# Variants of a minibinder against Helicobacter shikimate kinase

The target was shikimate kinase from Helicobacter.

Target sequence: MNSSNIVLIGFMGSGKSTIAKSLYHHTHSLILDSDQIIQNNENLTINEIFSQKGEQYFRNLEKEFCAFISKNIQHCIISTGGGMPIFCNVKQMGKVFFLDIDFENILSRLNDNEVSTRPLFQDKDKAFKLYLQRLQIYKDSAHFCINANADIPTITKEILNSL

Starting binder sequence: SEAQEWAALLLEAIEKDGGDEYYSYYEYAYDFKILYQDADPQTREAAELLYEAASNGDFDRLKEAAKAMTTEEGMKEYIKKYN

All complexes were modeled, and the binding outcomes drawn from them are predictions, not measurements.

## E2D

E2D, in binder helix 1, was predicted to improve binding over the starting design, the initial reference. Glutamate had formed a salt bridge with target K129, whereas the shorter aspartate paired with target K126. The new pairing apparently outweighed the nearby negative charge of target D123. This variant became the reference.

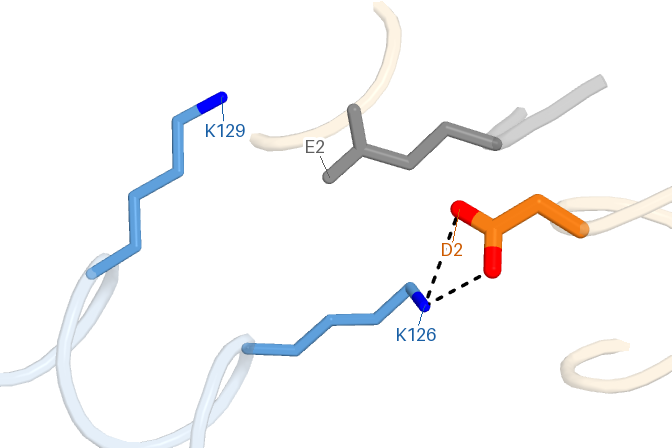
E2D beside target K126 and K129, with the old side chain gray, the new one orange and target residues blue. Each close-up shows one of several predicted models, with close polar atoms joined by dashes; some don't hold up in repeat predictions, and the text doesn't count them.

## L35Y

L35Y, in helix 2, was computed to be unfavorable. Tyrosine lay against target K126, K129 and L130, just as leucine had, but its bulkier, hydroxyl-bearing ring may have fitted that surface less well. Leucine was retained.

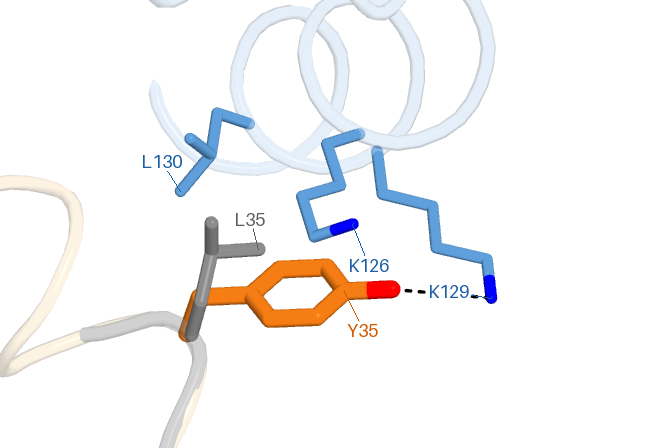
L35Y with target K126, K129 and L130.

## S24D

S24D left predicted binding essentially unchanged and was not kept. Both side chains only grazed target N47 and R118 from helix 2, and the added carboxylate formed no salt bridge. Binder A13 lost its packing against target P119 without evident cost.

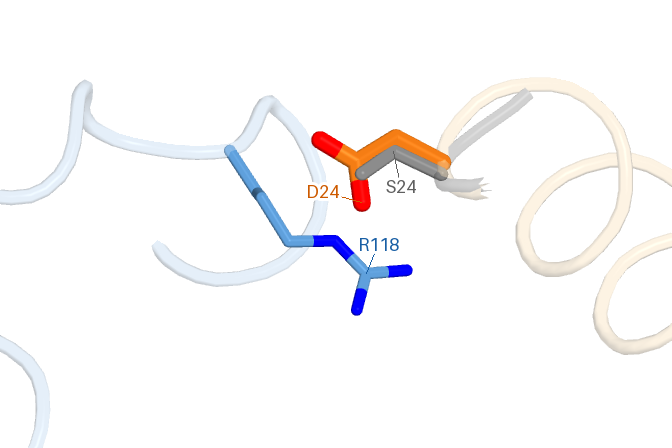
S24D near target R118.

## L35G

L35G was predicted to impair binding severely and was discarded. Glycine made no lasting contact where leucine had rested against target K126, K129 and L130. Lost nonpolar packing was the likely cause, perhaps compounded by glycine's tendency to destabilize helices.

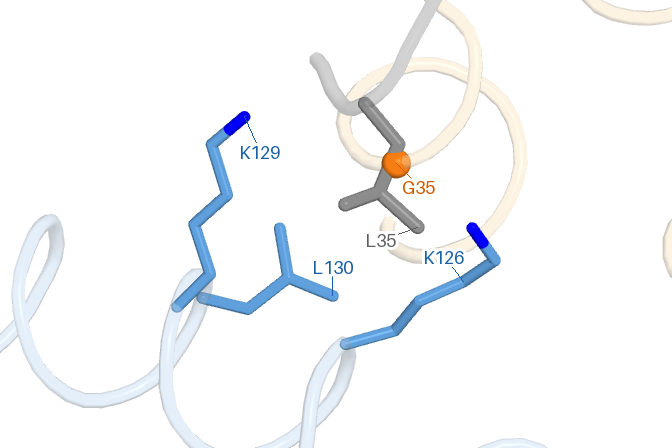
L35G opposite target K126, K129 and L130.

## A13Q

A13Q, in helix 1, was computed to be favorable and joined E2D in the reference. Alanine had packed against target P119, which glutamine only brushed. Elsewhere, binder I34 gained packing against target Q133, while binder E27 lost a salt bridge to target R118. These mixed changes did not clearly explain the gain.

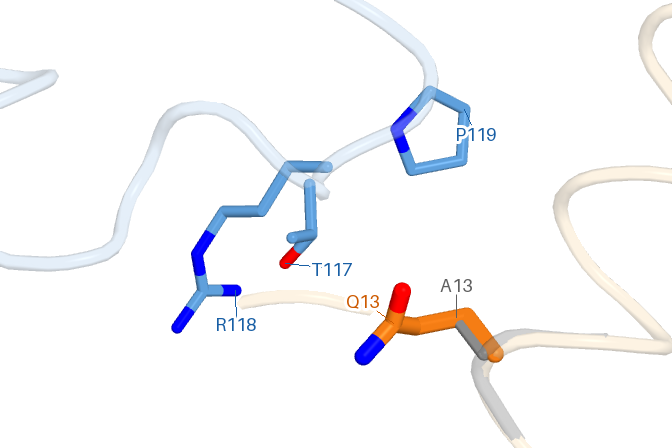
A13Q alongside target T117, R118 and P119.

## Y36G

Y36G, in helix 2, was predicted to impair binding. Tyrosine's marginal contact with target K126 disappeared, and gains elsewhere, including a restored salt bridge between binder E27 and target R118, did not compensate. The tyrosine may have supported the binder's own structure in a way glycine could not, and it was retained.

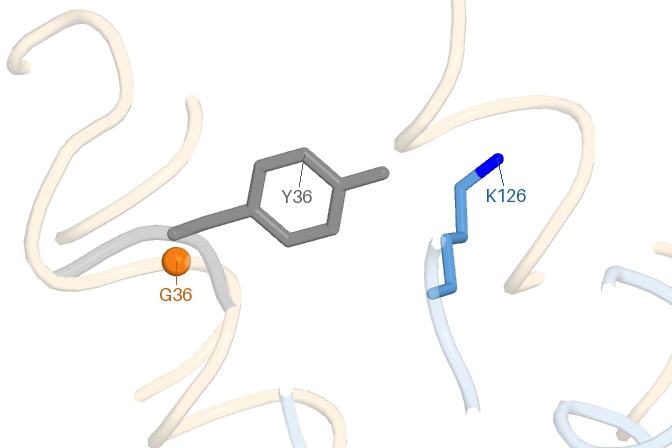
Y36G near target K126.

## W6F, Y22N, Y26K and Y36D

Together, W6F, Y22N, Y26K and Y36D were computed to be strongly unfavorable and were dropped. The variant could not be placed reliably on the target. In the reference, binder W6 had contacted target L120 and K126, binder Y22 and Y26 had packed against target F50, and Y26 had hydrogen-bonded to target E55 and R59. Removing the rings around target F50 was a plausible cause, although no edit was isolated.

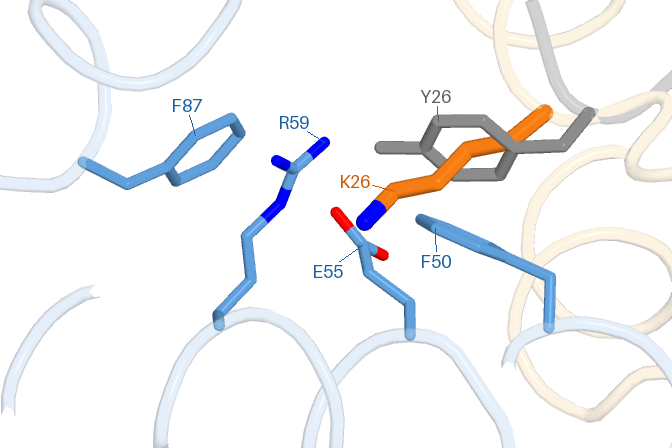
Y26K, with the variant overlaid on the reference pose, near target F50, E55, R59 and F87.

## W6E

W6E, in helix 1, was computed to be roughly neutral. Glutamate preserved tryptophan's packing against target L120 and K126 and added a salt bridge to that lysine, but sat near the like-charged target D123. Attraction and repulsion may have balanced. The reference kept tryptophan.

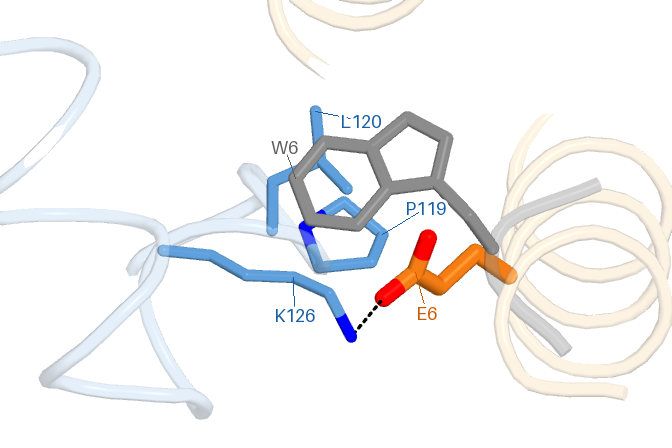
W6E with target P119, L120 and K126.

## L9I

Predicted binding was about the same with L9I, which was not carried forward. Isoleucine maintained leucine's contact from helix 1 to target P119 and also reached target Q122, suggesting that either aliphatic shape suited the site.

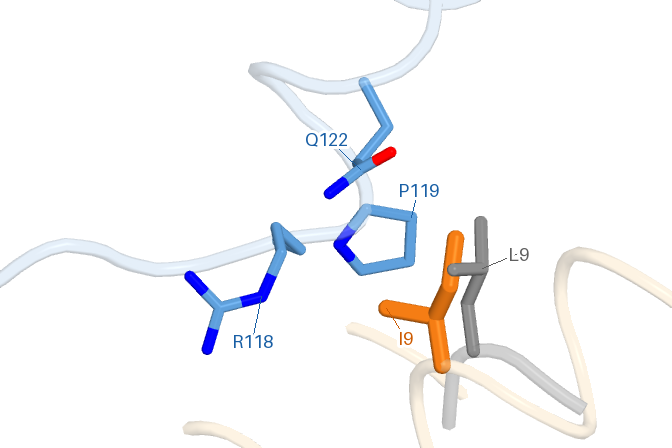
L9I beside target R118, P119 and Q122.

## S55F

S55F, in helix 3, was predicted to impair binding greatly. Serine had hydrogen-bonded to target E55, and their backbones had also been hydrogen-bonded to each other. With phenylalanine, no dependable binding mode emerged. Such a close approach probably left little room for a large ring, and serine stayed.

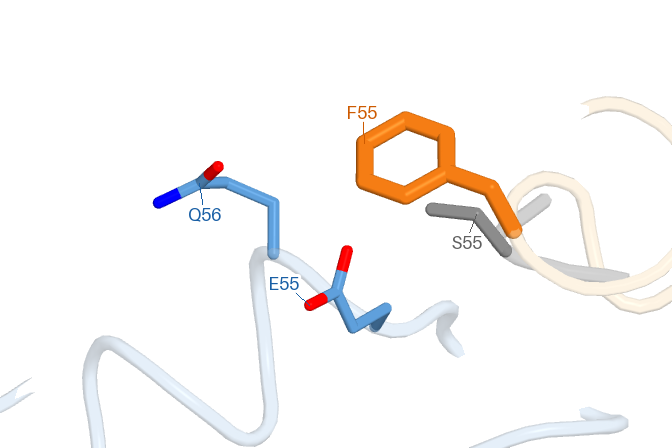
S55F next to target E55 and Q56.

## W6L, E21G, Y36F and T71D

The combination of W6L, E21G, Y36F and T71D was computed to be highly unfavorable and was set aside. Its position on the target was uncertain. Of the replaced residues, only W6 had packed substantially, against target L120 and K126. Binder E21 and Y36 had skimmed target N47 and K126, respectively, and binder T71, in a loop, had made no stable contact. The contacts did not identify a cause, particularly as W6E had been tolerated.

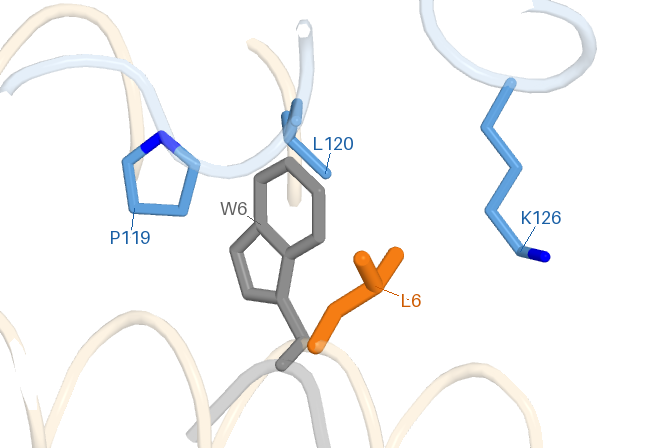
W6L with target P119, L120 and K126.

## D20Q

D20Q, in the loop before helix 2, was predicted to make little difference to binding. A faint contact with target N47 became a backbone hydrogen bond, but neither this nor removing the charge brought a clear benefit. The reference was unchanged.

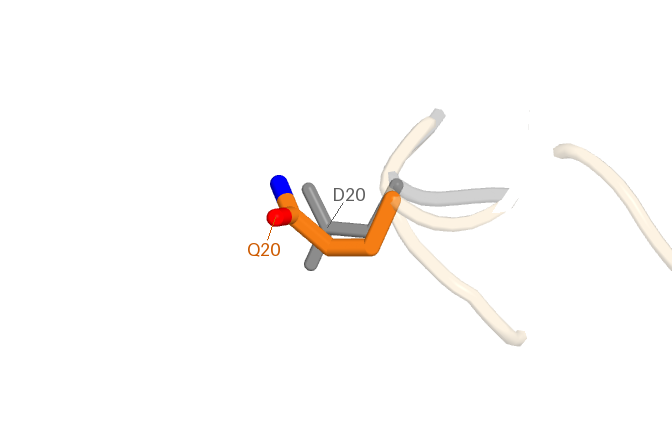
D20Q, with no target residue near enough to be shown.

## Y36R

Y36R was predicted to impair binding sharply and was rejected. Where neutral tyrosine had lightly touched target K126, arginine brought a positive charge close to that lysine. Binder I34 also lost its packing against target L130. Repulsion may therefore have disturbed this stretch of helix 2.

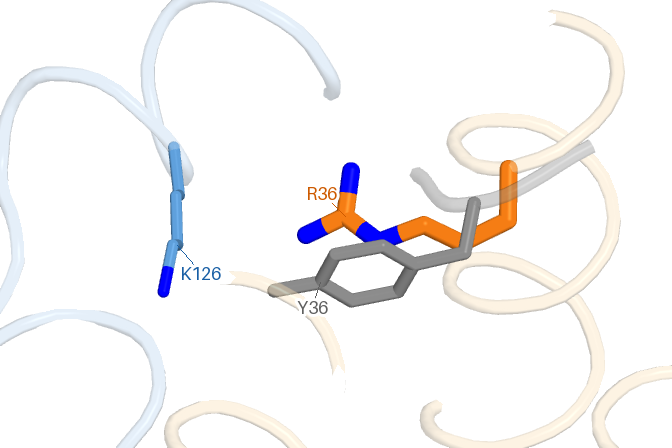
Y36R beside target K126.

## Y23R, Y26H, L35I and Y36A

The variant carrying Y23R, Y26H, L35I and Y36A was computed to be very unfavorable and was not adopted. It yielded no well-defined complex. Binder Y23 had lain against target I46, N47 and F50, binder Y26 against target F50 and E55, and binder L35 against target K126 and L130. Packing along much of helix 2 was probably disrupted, but the edits' contributions, including that of Y36A, could not be separated.

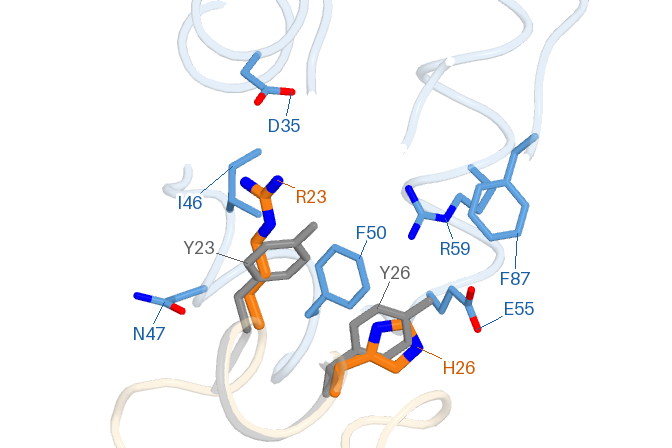
Y23R and Y26H, superimposed on the reference pose, with target residues including I46, N47, F50, E55 and R59.

## D20K, Y28D, Y30R and Y78F

Jointly, D20K, Y28D, Y30R and Y78F were predicted to improve binding, and all entered the reference. In helix 2, binder D28 kept tyrosine's contact with target P119 and added a salt bridge to target R118. Binder K20 gained a backbone hydrogen bond to target N47, although a similar bond had not helped D20Q. Binder Q13 also packed against target R118, and binder E21 hydrogen-bonded to target N47.

Binder R30 replaced a loosely contacting tyrosine and sat near the positive target R59 and R134, while position 78, in helix 5, remained without stable target contact. The new salt bridge may have helped offset that repulsion, but no single edit could be credited.

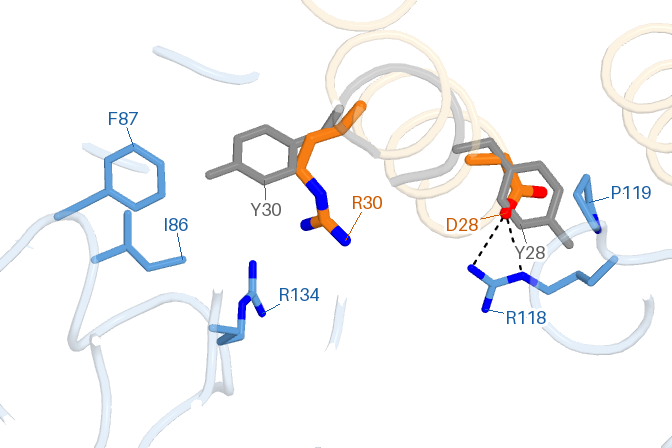
Y28D and Y30R with target I86, F87, R118, P119 and R134.

## E21Y, D28S, R30F and Y36F

Combining E21Y, D28S, R30F and Y36F was computed to be strongly unfavorable, so the reference stood. Binder S28 lost the salt bridge to target R118 and most contact with target P119. Binder Y21 traded a hydrogen bond to target N47 for packing against target T117. Binder F30 removed the charge repulsion and met target F87, while binder F36 still only grazed target K126. The lost polar interactions possibly outweighed the new packing, though none of these edits was tested alone.

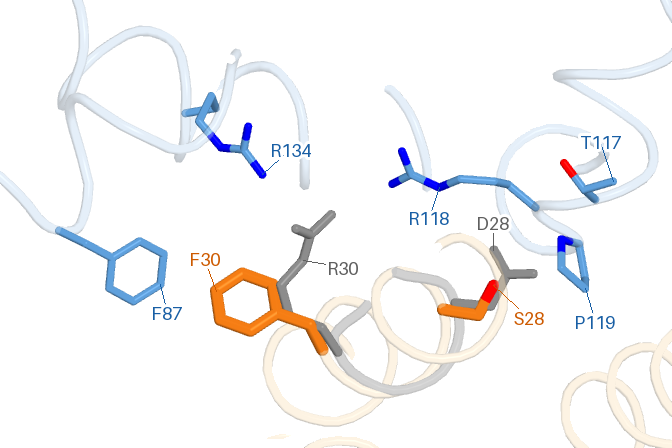
D28S and R30F with target F87, T117, R118, P119 and R134.

## L10I, I34V, S55E and G57Y

L10I, I34V, S55E and G57Y together were predicted to impair binding severely and were not kept. No reliable placement was found. L10I and I34V were conservative edits near target P119 and L130, respectively. Likelier, though unproven, causes were S55E, which put an acid where serine had bonded to target E55, and G57Y, which added bulk near target F50, S51 and G54.

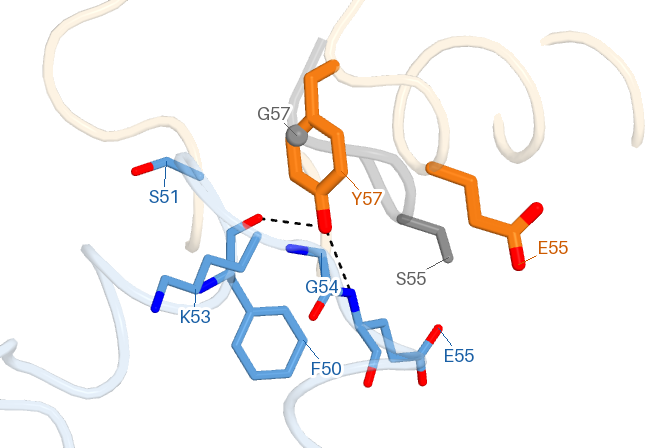
G57Y and S55E near target F50, S51, K53, G54 and E55.

## G57F

G57F was computed to be highly unfavorable. The loop glycine had lightly contacted target F50, S51 and G54, whereas the variant had no trustworthy pose. Phenylalanine may have crowded the target or prevented a backbone conformation accessible to glycine, either of which would also fit the variant containing G57Y. Glycine was retained.

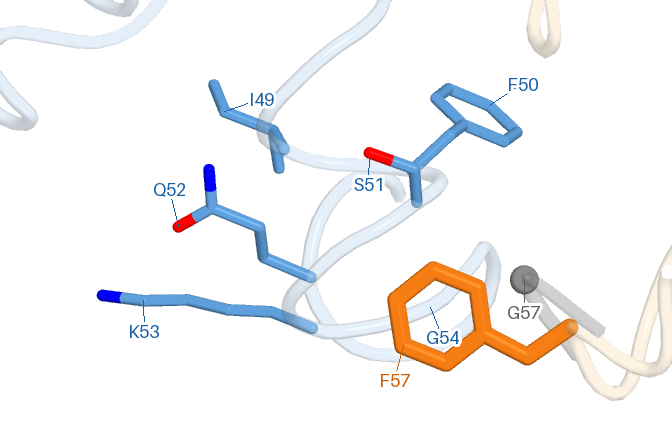
G57F alongside target residues I49 through G54.

## Final design and target preferences

The best design carried E2D, A13Q, D20K, Y28D, Y30R and Y78F. It was predicted to bind far better than the starting design, and its interface was modeled with confidence.

Final binder sequence: SDAQEWAALLLEQIEKDGGKEYYSYYEDARDFKILYQDADPQTREAAELLYEAASNGDFDRLKEAAKAMTTEEGMKEFIKKYN

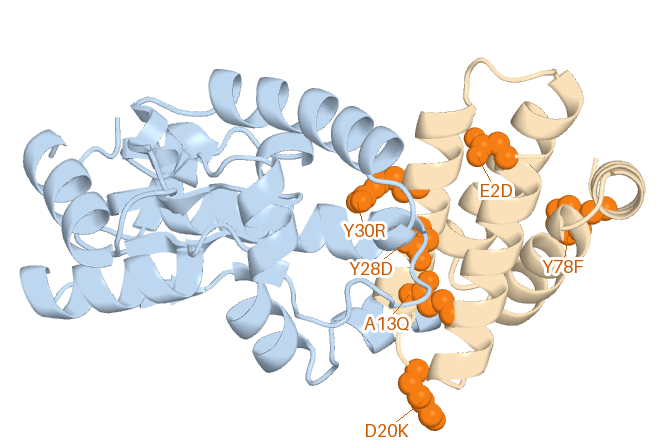
The final complex, with the target pale blue, the binder pale orange and side chains differing from the start as orange spheres.

The predictions favored binders with tyrosines at positions 22, 23 and 26 around target F50, although these were replaced only in combinations. Binder Y26, Y51 and S55 supplied hydroxyl-bearing hydrogen-bond partners for target E55. Binder D31, I34 and L35 covered target L130, with leucine preferred at 35 over both tyrosine and glycine. Aspartate was favored at binder position 2, facing target K126, and, within a group of edits, at 28, facing target R118. Glutamine was preferred to alanine at binder position 13, while positions 6, 9, 20 and 24 tolerated the single edits tried.

The predictions argued against bulky side chains at binder positions 55 and 57, glycine at 35 or 36, and a positive charge at 36 beside target K126. Every variant that replaced binder Y36 fared worse, so tyrosine was favored there despite its slight contact with the target.